Student: Which surface does this antibody Fv cover on its target, the ABC protein of a Cutibacterium lipoprotein ABC transporter?

The target sequence: MGMVFQHHGLVPDFTARENIELVLRAREIKNSAAIAMGALEEVGVAELADRRPAEMSGGQAQRVGIARAIAGGHRIVLADEPTGQLDRANTDMIFKVLRHIVTDGADRAVLLSSHDPRACDYVDRVLDMEDGVLEEV

The starting Fv: VH: QLQLQESGPGLVKPSETLTLTCTVSGGYDENNYYTDVWIRQPPGKGLEWIGHIKQDGRIYYNPSLKSRVTVSVDTSKNQFSLKLNSVAATDTALYYCARKEVSEEGAESDIWGQGTLVTVSS VL: QSALTQPASVSGSPGQSITISCTGTSSDIGFLDYVSWYQQHPGKAPELMIYKVNTRASGVSDRFSGSKSGNTASLTISGLQAEDEADYYCSSATPSNRIVFGGGTKLTVL

Folding the sequences together gives this model.
């Protein structure tokens, strides 16, 4: 299960690639360098592989966080307010990327929480939560 | 220096299966991420993506060809292959294989084969 | 199938600048910055000129530049030279990890 956080949660002293390899190595996944690069390529930030979070925009760092969440073949991704720290243009880009990783072979699912009403334009189903109870809208 | 070479038949009969192989030779940077790609170009016409295999094993196909196409890899021979079933005259084209690479710094490069002409005729 | 739209031909005189357009949709050119330009001389394989919208491939002259606005990408060639006469193709990735090409533009140097 992969996680995407509101505050990207990247290790500041690690590059984009190293942030992903760290998770892959902790799971003892081989070929971590190639898998990390593949994940970065999938979210459109492969050119940032050697940059640290301070050298990225918030939207770029969030795409690295999404790459980290999908690396190593995770089929379920939980995204908790993934756009809460982003401006409008980056918010739309993150929703597009989350849509993209689901349509890739249909082997993934994303559960997204968001207060942004534009999220509804990028998902298959919308659930409204009240008092811990979900109701499809 | 990395080189790609297409091989296979130049003439295939309608309704039969076209099989092409791309042999990859020369050195490469093991830190690069690569994607192996099949592209075709009908005579006098533009480029059409057929499908590709990413280094991590994911495979993607052109939706218009998906029901007839299979791409595969044989890493022991440094080869990747294309099979196209049930060919018709409209499959006559120059077929290219290519490798797209991305370096650790994010620099992209493409290496293309010279192309092999395949004619579908009875 | 759904191809990116390029003009069939463009022309220019040596030393001038020309621009080739490539129009797609929000599902390709307008999606992520995976826009590339290829040059193809007669009888030869395509060569990558520009990737990621505006980054020149290794060895490509700074006379070549790329840009995009909305769903339209552009290749600009300044200081036009006879050797630039070729076919030019744009390409873009899509959300479903497909690659789409433009129909190609024949550049003639007068």

Tutor: It covers helices and adjoining loops, including the target's acidic Glu41, Glu42 and Asp104, nonpolar Met37 and Met93, and His100. Numbering runs sequentially along each chain. All structures and outcomes here are computed, and none is confirmed by experiment.

Student: How does heavy-chain p.Tyr60Lys with light-chain p.Asn97Gln fare?

Tutor: It ranks worse than the start. Heavy-chain Tyr60 originally rests against target Asp104, and light-chain Asn97 against target His100. The mutant cannot be placed reliably, so its contacts are unknown.

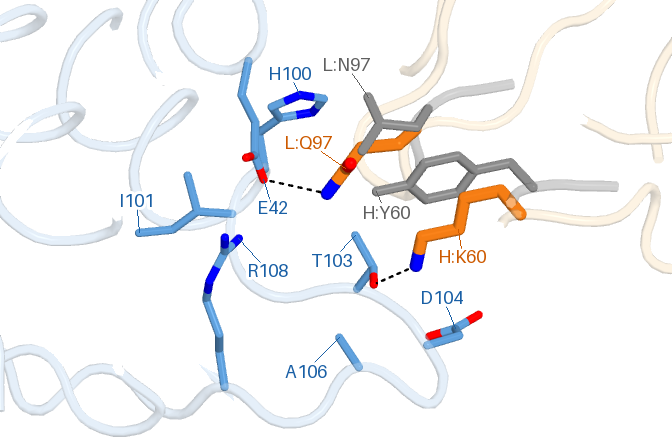
Heavy-chain p.Tyr60Lys and light-chain p.Asn97Gln near target His100 and Asp104, with old side chains gray, new ones orange and target residues blue. In every panel, a dashed line is a polar contact in that particular model; the discussion ignores those that don't recur across predictions.

Student: And heavy-chain p.Tyr33Arg?

Tutor: Predicted affinity is far lower. The tyrosine lies against target Ala34, Met37 and Gly38. Arginine yields no dependable pose, and this nonpolar stretch of helix probably suits a flat ring better than a flexible, charged chain.

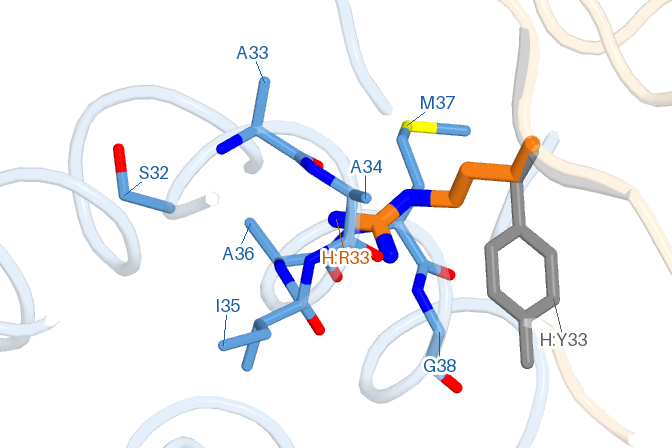
Heavy-chain p.Tyr33Arg, laid onto the earlier pose, near target Ala34, Met37 and Gly38.

Student: What about heavy-chain p.Glu104Lys with light-chain p.Phe31Asn?

Tutor: Predicted binding is reduced. The glutamate only grazes target Arg17, Ala49 and Asp50, while the phenylalanine leans on target Lys96 and His100. The new arrangement is uncertain; either the charge reversal or the lost ring could matter.

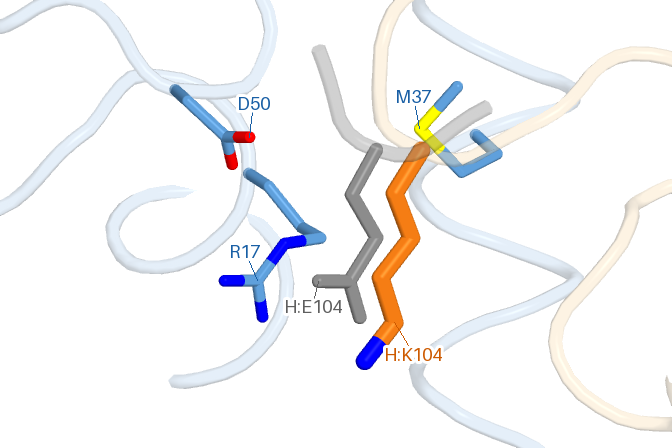
Heavy-chain p.Glu104Lys near target Arg17, Met37 and Asp50.

Student: Heavy-chain p.Tyr33Ser with light-chain p.Tyr34Arg?

Tutor: That ranks far worse, with no trustworthy pose. It removes both the ring against target Met37 and the light-chain tyrosine that hydrogen-bonds to the backbone of target Glu41 and Gly44. Their effects cannot be separated.

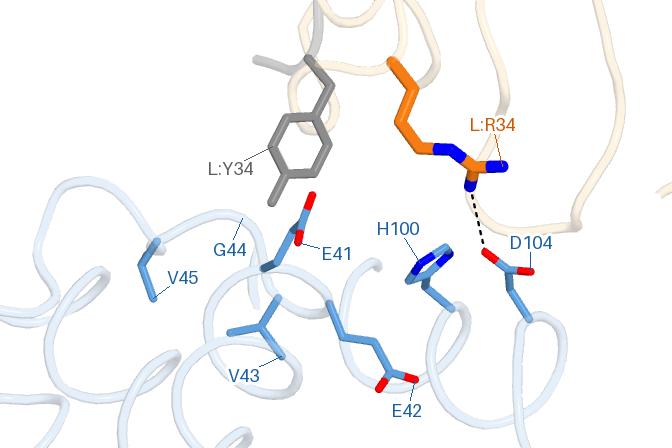
Light-chain p.Tyr34Arg near target Glu41 and Gly44.

Student: What does heavy-chain p.Glu105Thr with light-chain p.Pro95Leu do?

Tutor: It is computed to be strongly unfavorable. The glutamate brushes target Asp50, and the proline's backbone hydrogen-bonds to target His100. Leucine might alter the loop's shape, but the mutant's placement is too doubtful to tell.

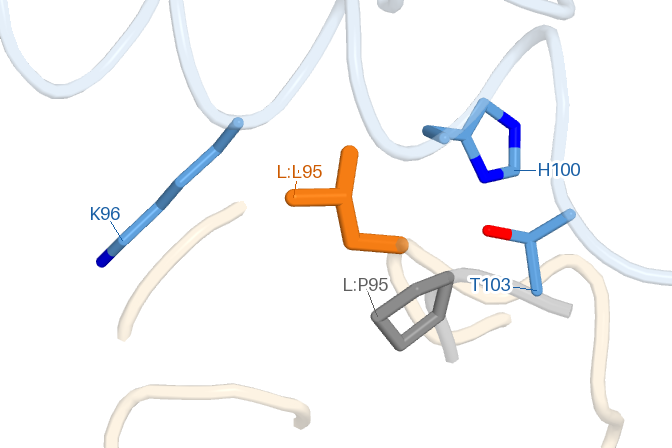
Light-chain p.Pro95Leu near target Lys96, His100 and Thr103.

Student: And heavy-chain p.Val102Glu with light-chain p.Leu32Phe?

Tutor: Predicted binding is greatly reduced. The valine skims target Met37, and the leucine sits against target Met93. No clear pose emerges; a charge beside methionine or an oversized ring could be responsible.

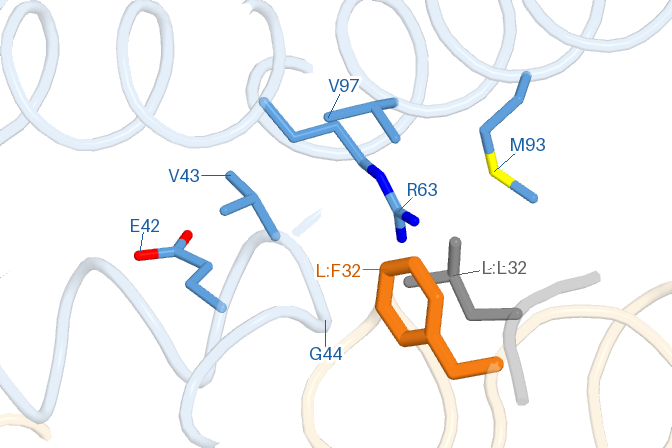
Light-chain p.Leu32Phe near target Arg63, Met93 and Val97.

Student: How about heavy-chain p.Tyr60His with light-chain p.Ala93Arg?

Tutor: This mutant ranks far better and replaces the start as the current lead. Where alanine has no lasting contact, light-chain Arg93 forms a salt bridge with target Glu41 and hydrogen-bonds to the backbone of target Glu41 and Glu42. Its length and positive charge plausibly suit that acidic spot.

Heavy-chain His60 hydrogen-bonds to the backbone of target Asp104, where tyrosine simply rests, and heavy-chain Arg58 gains contacts with target Asp104 and Gly105. Neither mutation can take sole credit.

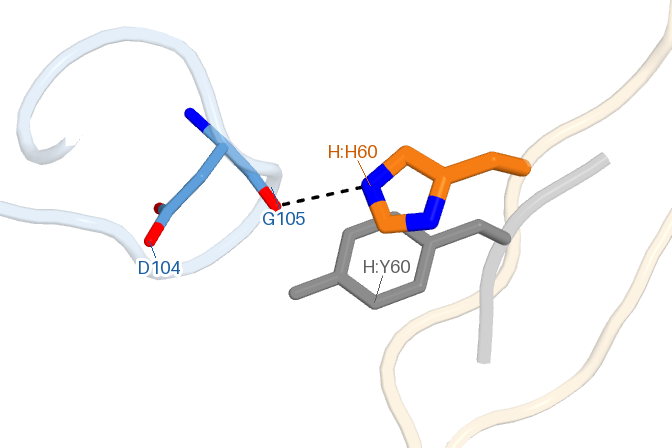
Heavy-chain p.Tyr60His near target Asp104 and Gly105.

Student: On that lead, what does light-chain p.Phe31Thr do?

Tutor: Predicted affinity is much lower, and the pose is unresolved. Threonine is probably too short to replace the ring's broad contact with target Lys96 and His100.

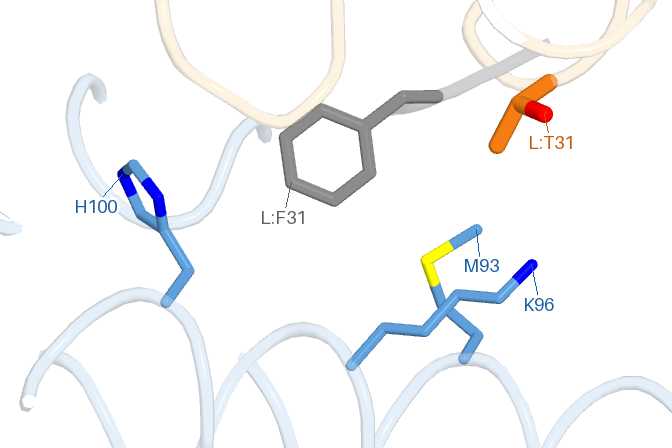
Light-chain p.Phe31Thr near target Met93, Lys96 and His100.

Student: And light-chain p.Phe31Pro/p.Arg93Asn?

Tutor: The pair ranks far worse. It gives up the same ring, along with the charge that pairs with target Glu41. Both losses may contribute, though the new contacts cannot be established.

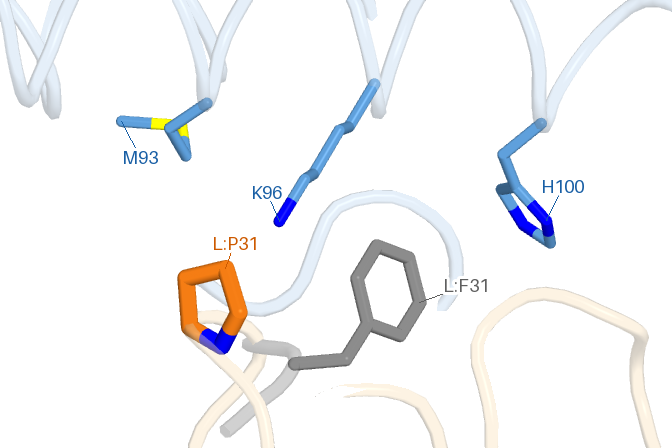
Light-chain p.Phe31Pro, laid onto the earlier pose, near target Lys96 and His100.

Student: What about light-chain p.Pro95Asp?

Tutor: Predicted binding is improved, making this the current lead. The backbone hydrogen bond to target His100 persists, and heavy-chain Lys54 gains a salt bridge with target Glu42. Aspartate adds no contact of its own, so the benefit may be indirect.

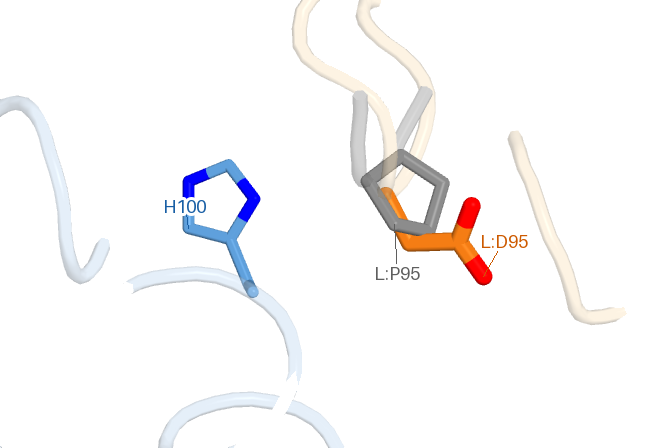
Light-chain p.Pro95Asp beside target His100.

Student: Heavy-chain p.Asn32Tyr with light-chain p.Leu32Ile?

Tutor: That is computed to be highly unfavorable. In the current lead, the leucine nestles among target Val43, Gly44, Arg63, Met93 and Val97. Isoleucine only skims part of that patch, perhaps because it branches closer to the backbone. The tyrosine finds no steady partner where asparagine grazes target Ala34. Heavy-chain Arg58 and light-chain Lys52 also lose contacts.

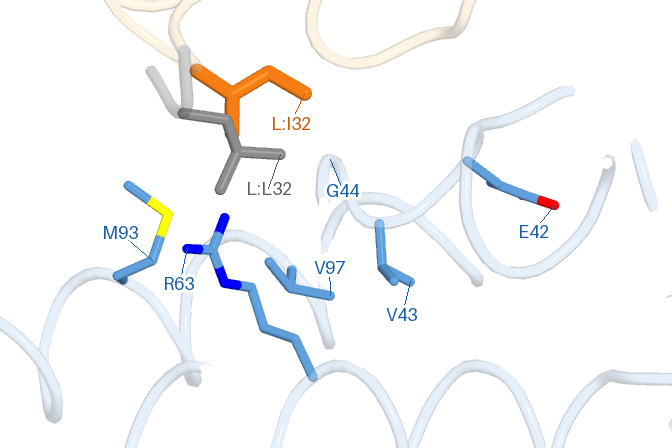
Light-chain p.Leu32Ile near target Gly44, Arg63 and Met93.

Student: How does heavy-chain p.His60Tyr with light-chain p.Asp95Gly compare?

Tutor: It ranks far worse. Both positions keep their contacts, with target Asp104 and His100 respectively, so these do not explain the drop. Heavy-chain Arg58 does stop pressing against target Asp104 and Gly105, and glycine might loosen its loop.

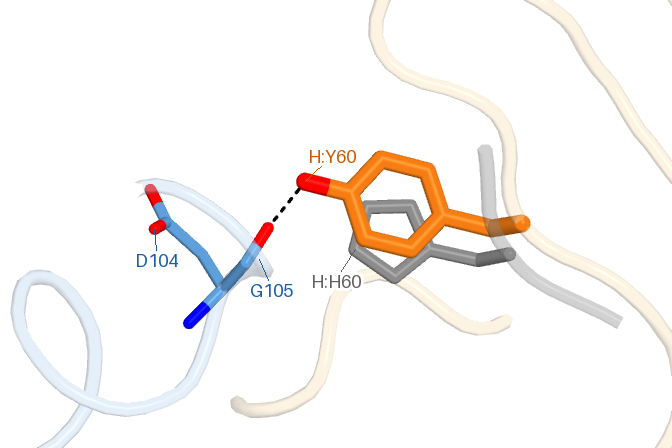
Heavy-chain p.His60Tyr near target Asp104 and Gly105.

Student: And heavy-chain p.Gly106Asp with light-chain p.Asp95Ile?

Tutor: Predicted affinity is far lower, with no reliable placement. The glycine lightly touches target Met37, Ala46, Glu47 and Ala49, where aspartate could meet crowding or repulsion. Isoleucine, like leucine earlier, may suit the loop beside target His100 poorly.

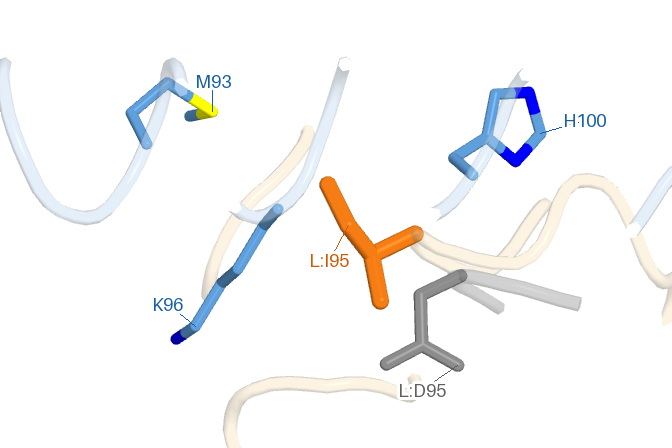
Light-chain p.Asp95Ile near target Lys96 and His100.

Student: What happens with light-chain p.Leu32Lys?

Tutor: Predicted binding is sharply reduced. The pose is uncertain, but lysine would put a positive charge beside target Arg63 and the nonpolar Met93 and Val97, a likely mismatch where leucine fits.

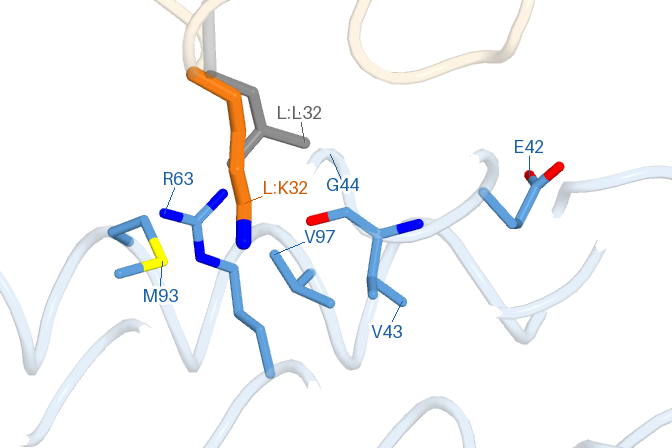
Light-chain p.Leu32Lys, laid onto the earlier pose, near target Arg63, Met93 and Val97.

Student: And light-chain p.Tyr34Phe/p.Asn97His?

Tutor: This is computed to be favorable and becomes the current lead. Lacking the hydroxyl, phenylalanine loses the hydrogen bonds to the backbone of target Glu41 and Gly44 but still rests on Gly44. The asparagine touches target His100 and hydrogen-bonds to target Glu42. Histidine instead lies along target His100, Thr103 and Asp104, hydrogen-bonding to their backbones and the threonine's side chain. That wider contact may outweigh the losses, though neither mutation appears alone.

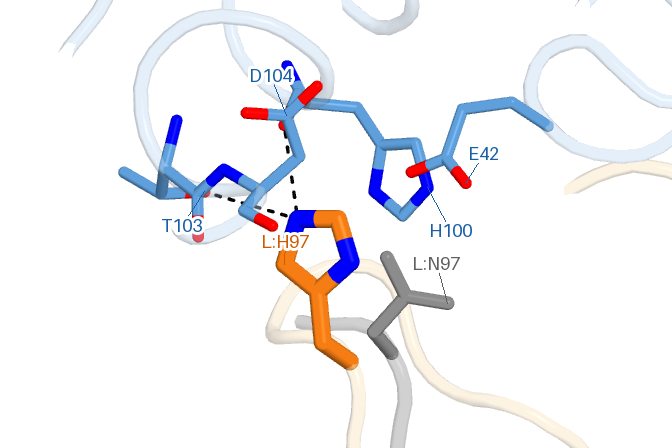
Light-chain p.Asn97His near target His100, Thr103 and Asp104.

Student: What about light-chain p.Arg93Ala/p.His97Asn?

Tutor: It ranks worse, so the current lead stands. Alanine loses arginine's bonds to target Glu41 and Glu42. Asparagine still hydrogen-bonds to target His100 and Thr103 but lacks the ring's packing. Heavy-chain Lys100 gains a salt bridge with target Glu41, while heavy-chain Lys54 and Arg58 lose theirs with target Glu42 and Asp104, respectively.

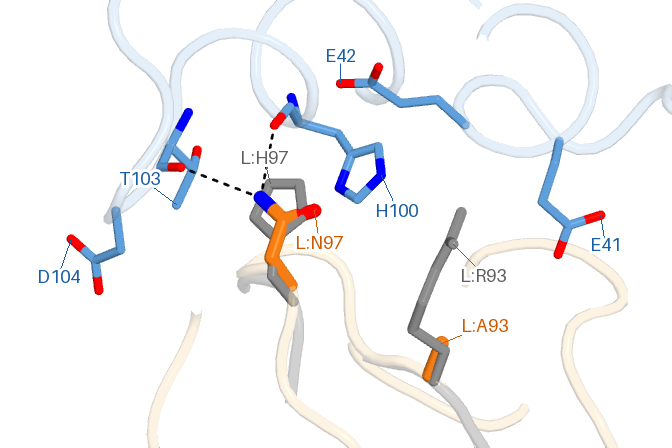
Light-chain p.Arg93Ala/p.His97Asn near target Glu41, Glu42, His100 and Thr103.

Student: Which design ranks best overall?

Tutor: The one carrying heavy-chain p.Tyr60His and light-chain p.Tyr34Phe/p.Ala93Arg/p.Pro95Asp/p.Asn97His. It ranks far better than the start, and its interface is confidently predicted.

Its sequence: VH: QLQLQESGPGLVKPSETLTLTCTVSGGYDENNYYTDVWIRQPPGKGLEWIGHIKQDGRIHYNPSLKSRVTVSVDTSKNQFSLKLNSVAATDTALYYCARKEVSEEGAESDIWGQGTLVTVSS VL: QSALTQPASVSGSPGQSITISCTGTSSDIGFLDFVSWYQQHPGKAPELMIYKVNTRASGVSDRFSGSKSGNTASLTISGLQAEDEADYYCSSRTDSHRIVFGGGTKLTVL

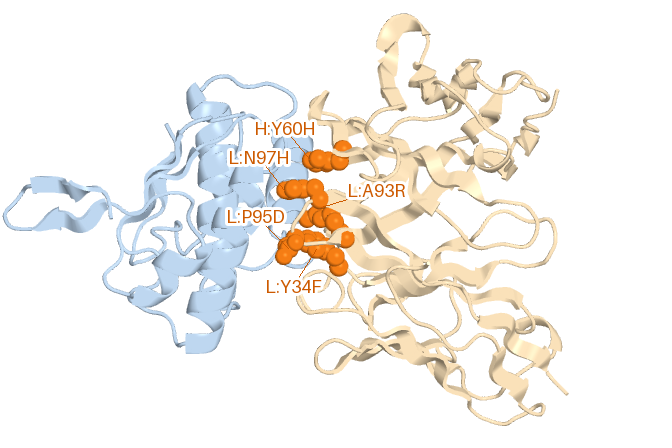
The whole final complex, with the target pale blue, the binder pale orange and side chains that differ from the start as orange spheres.

Student: So what does this target want from a binder?

Tutor: The predictions favor positive side chains facing target Glu41 and Glu42, supplied by light-chain Arg93 and heavy-chain Lys54 and Arg58. They favor aromatic rings at heavy-chain Tyr33, against target Met37, and light-chain Phe31, against target Lys96 and His100, with nonpolar light-chain Leu32 beside target Met93. Around target Asp104, the best design uses hydrogen-bonding rings, heavy-chain His60 and light-chain His97, although their support, like that for light-chain Arg93 and Phe34, comes from paired mutations. At light-chain position 95, aspartate outranks proline.

The predictions argue against arginine at heavy-chain position 33, lysine at light-chain position 32, and shrinking light-chain Phe31. Paired mutants also caution against reshaping light-chain Leu32 or placing leucine, isoleucine or glycine at light-chain position 95.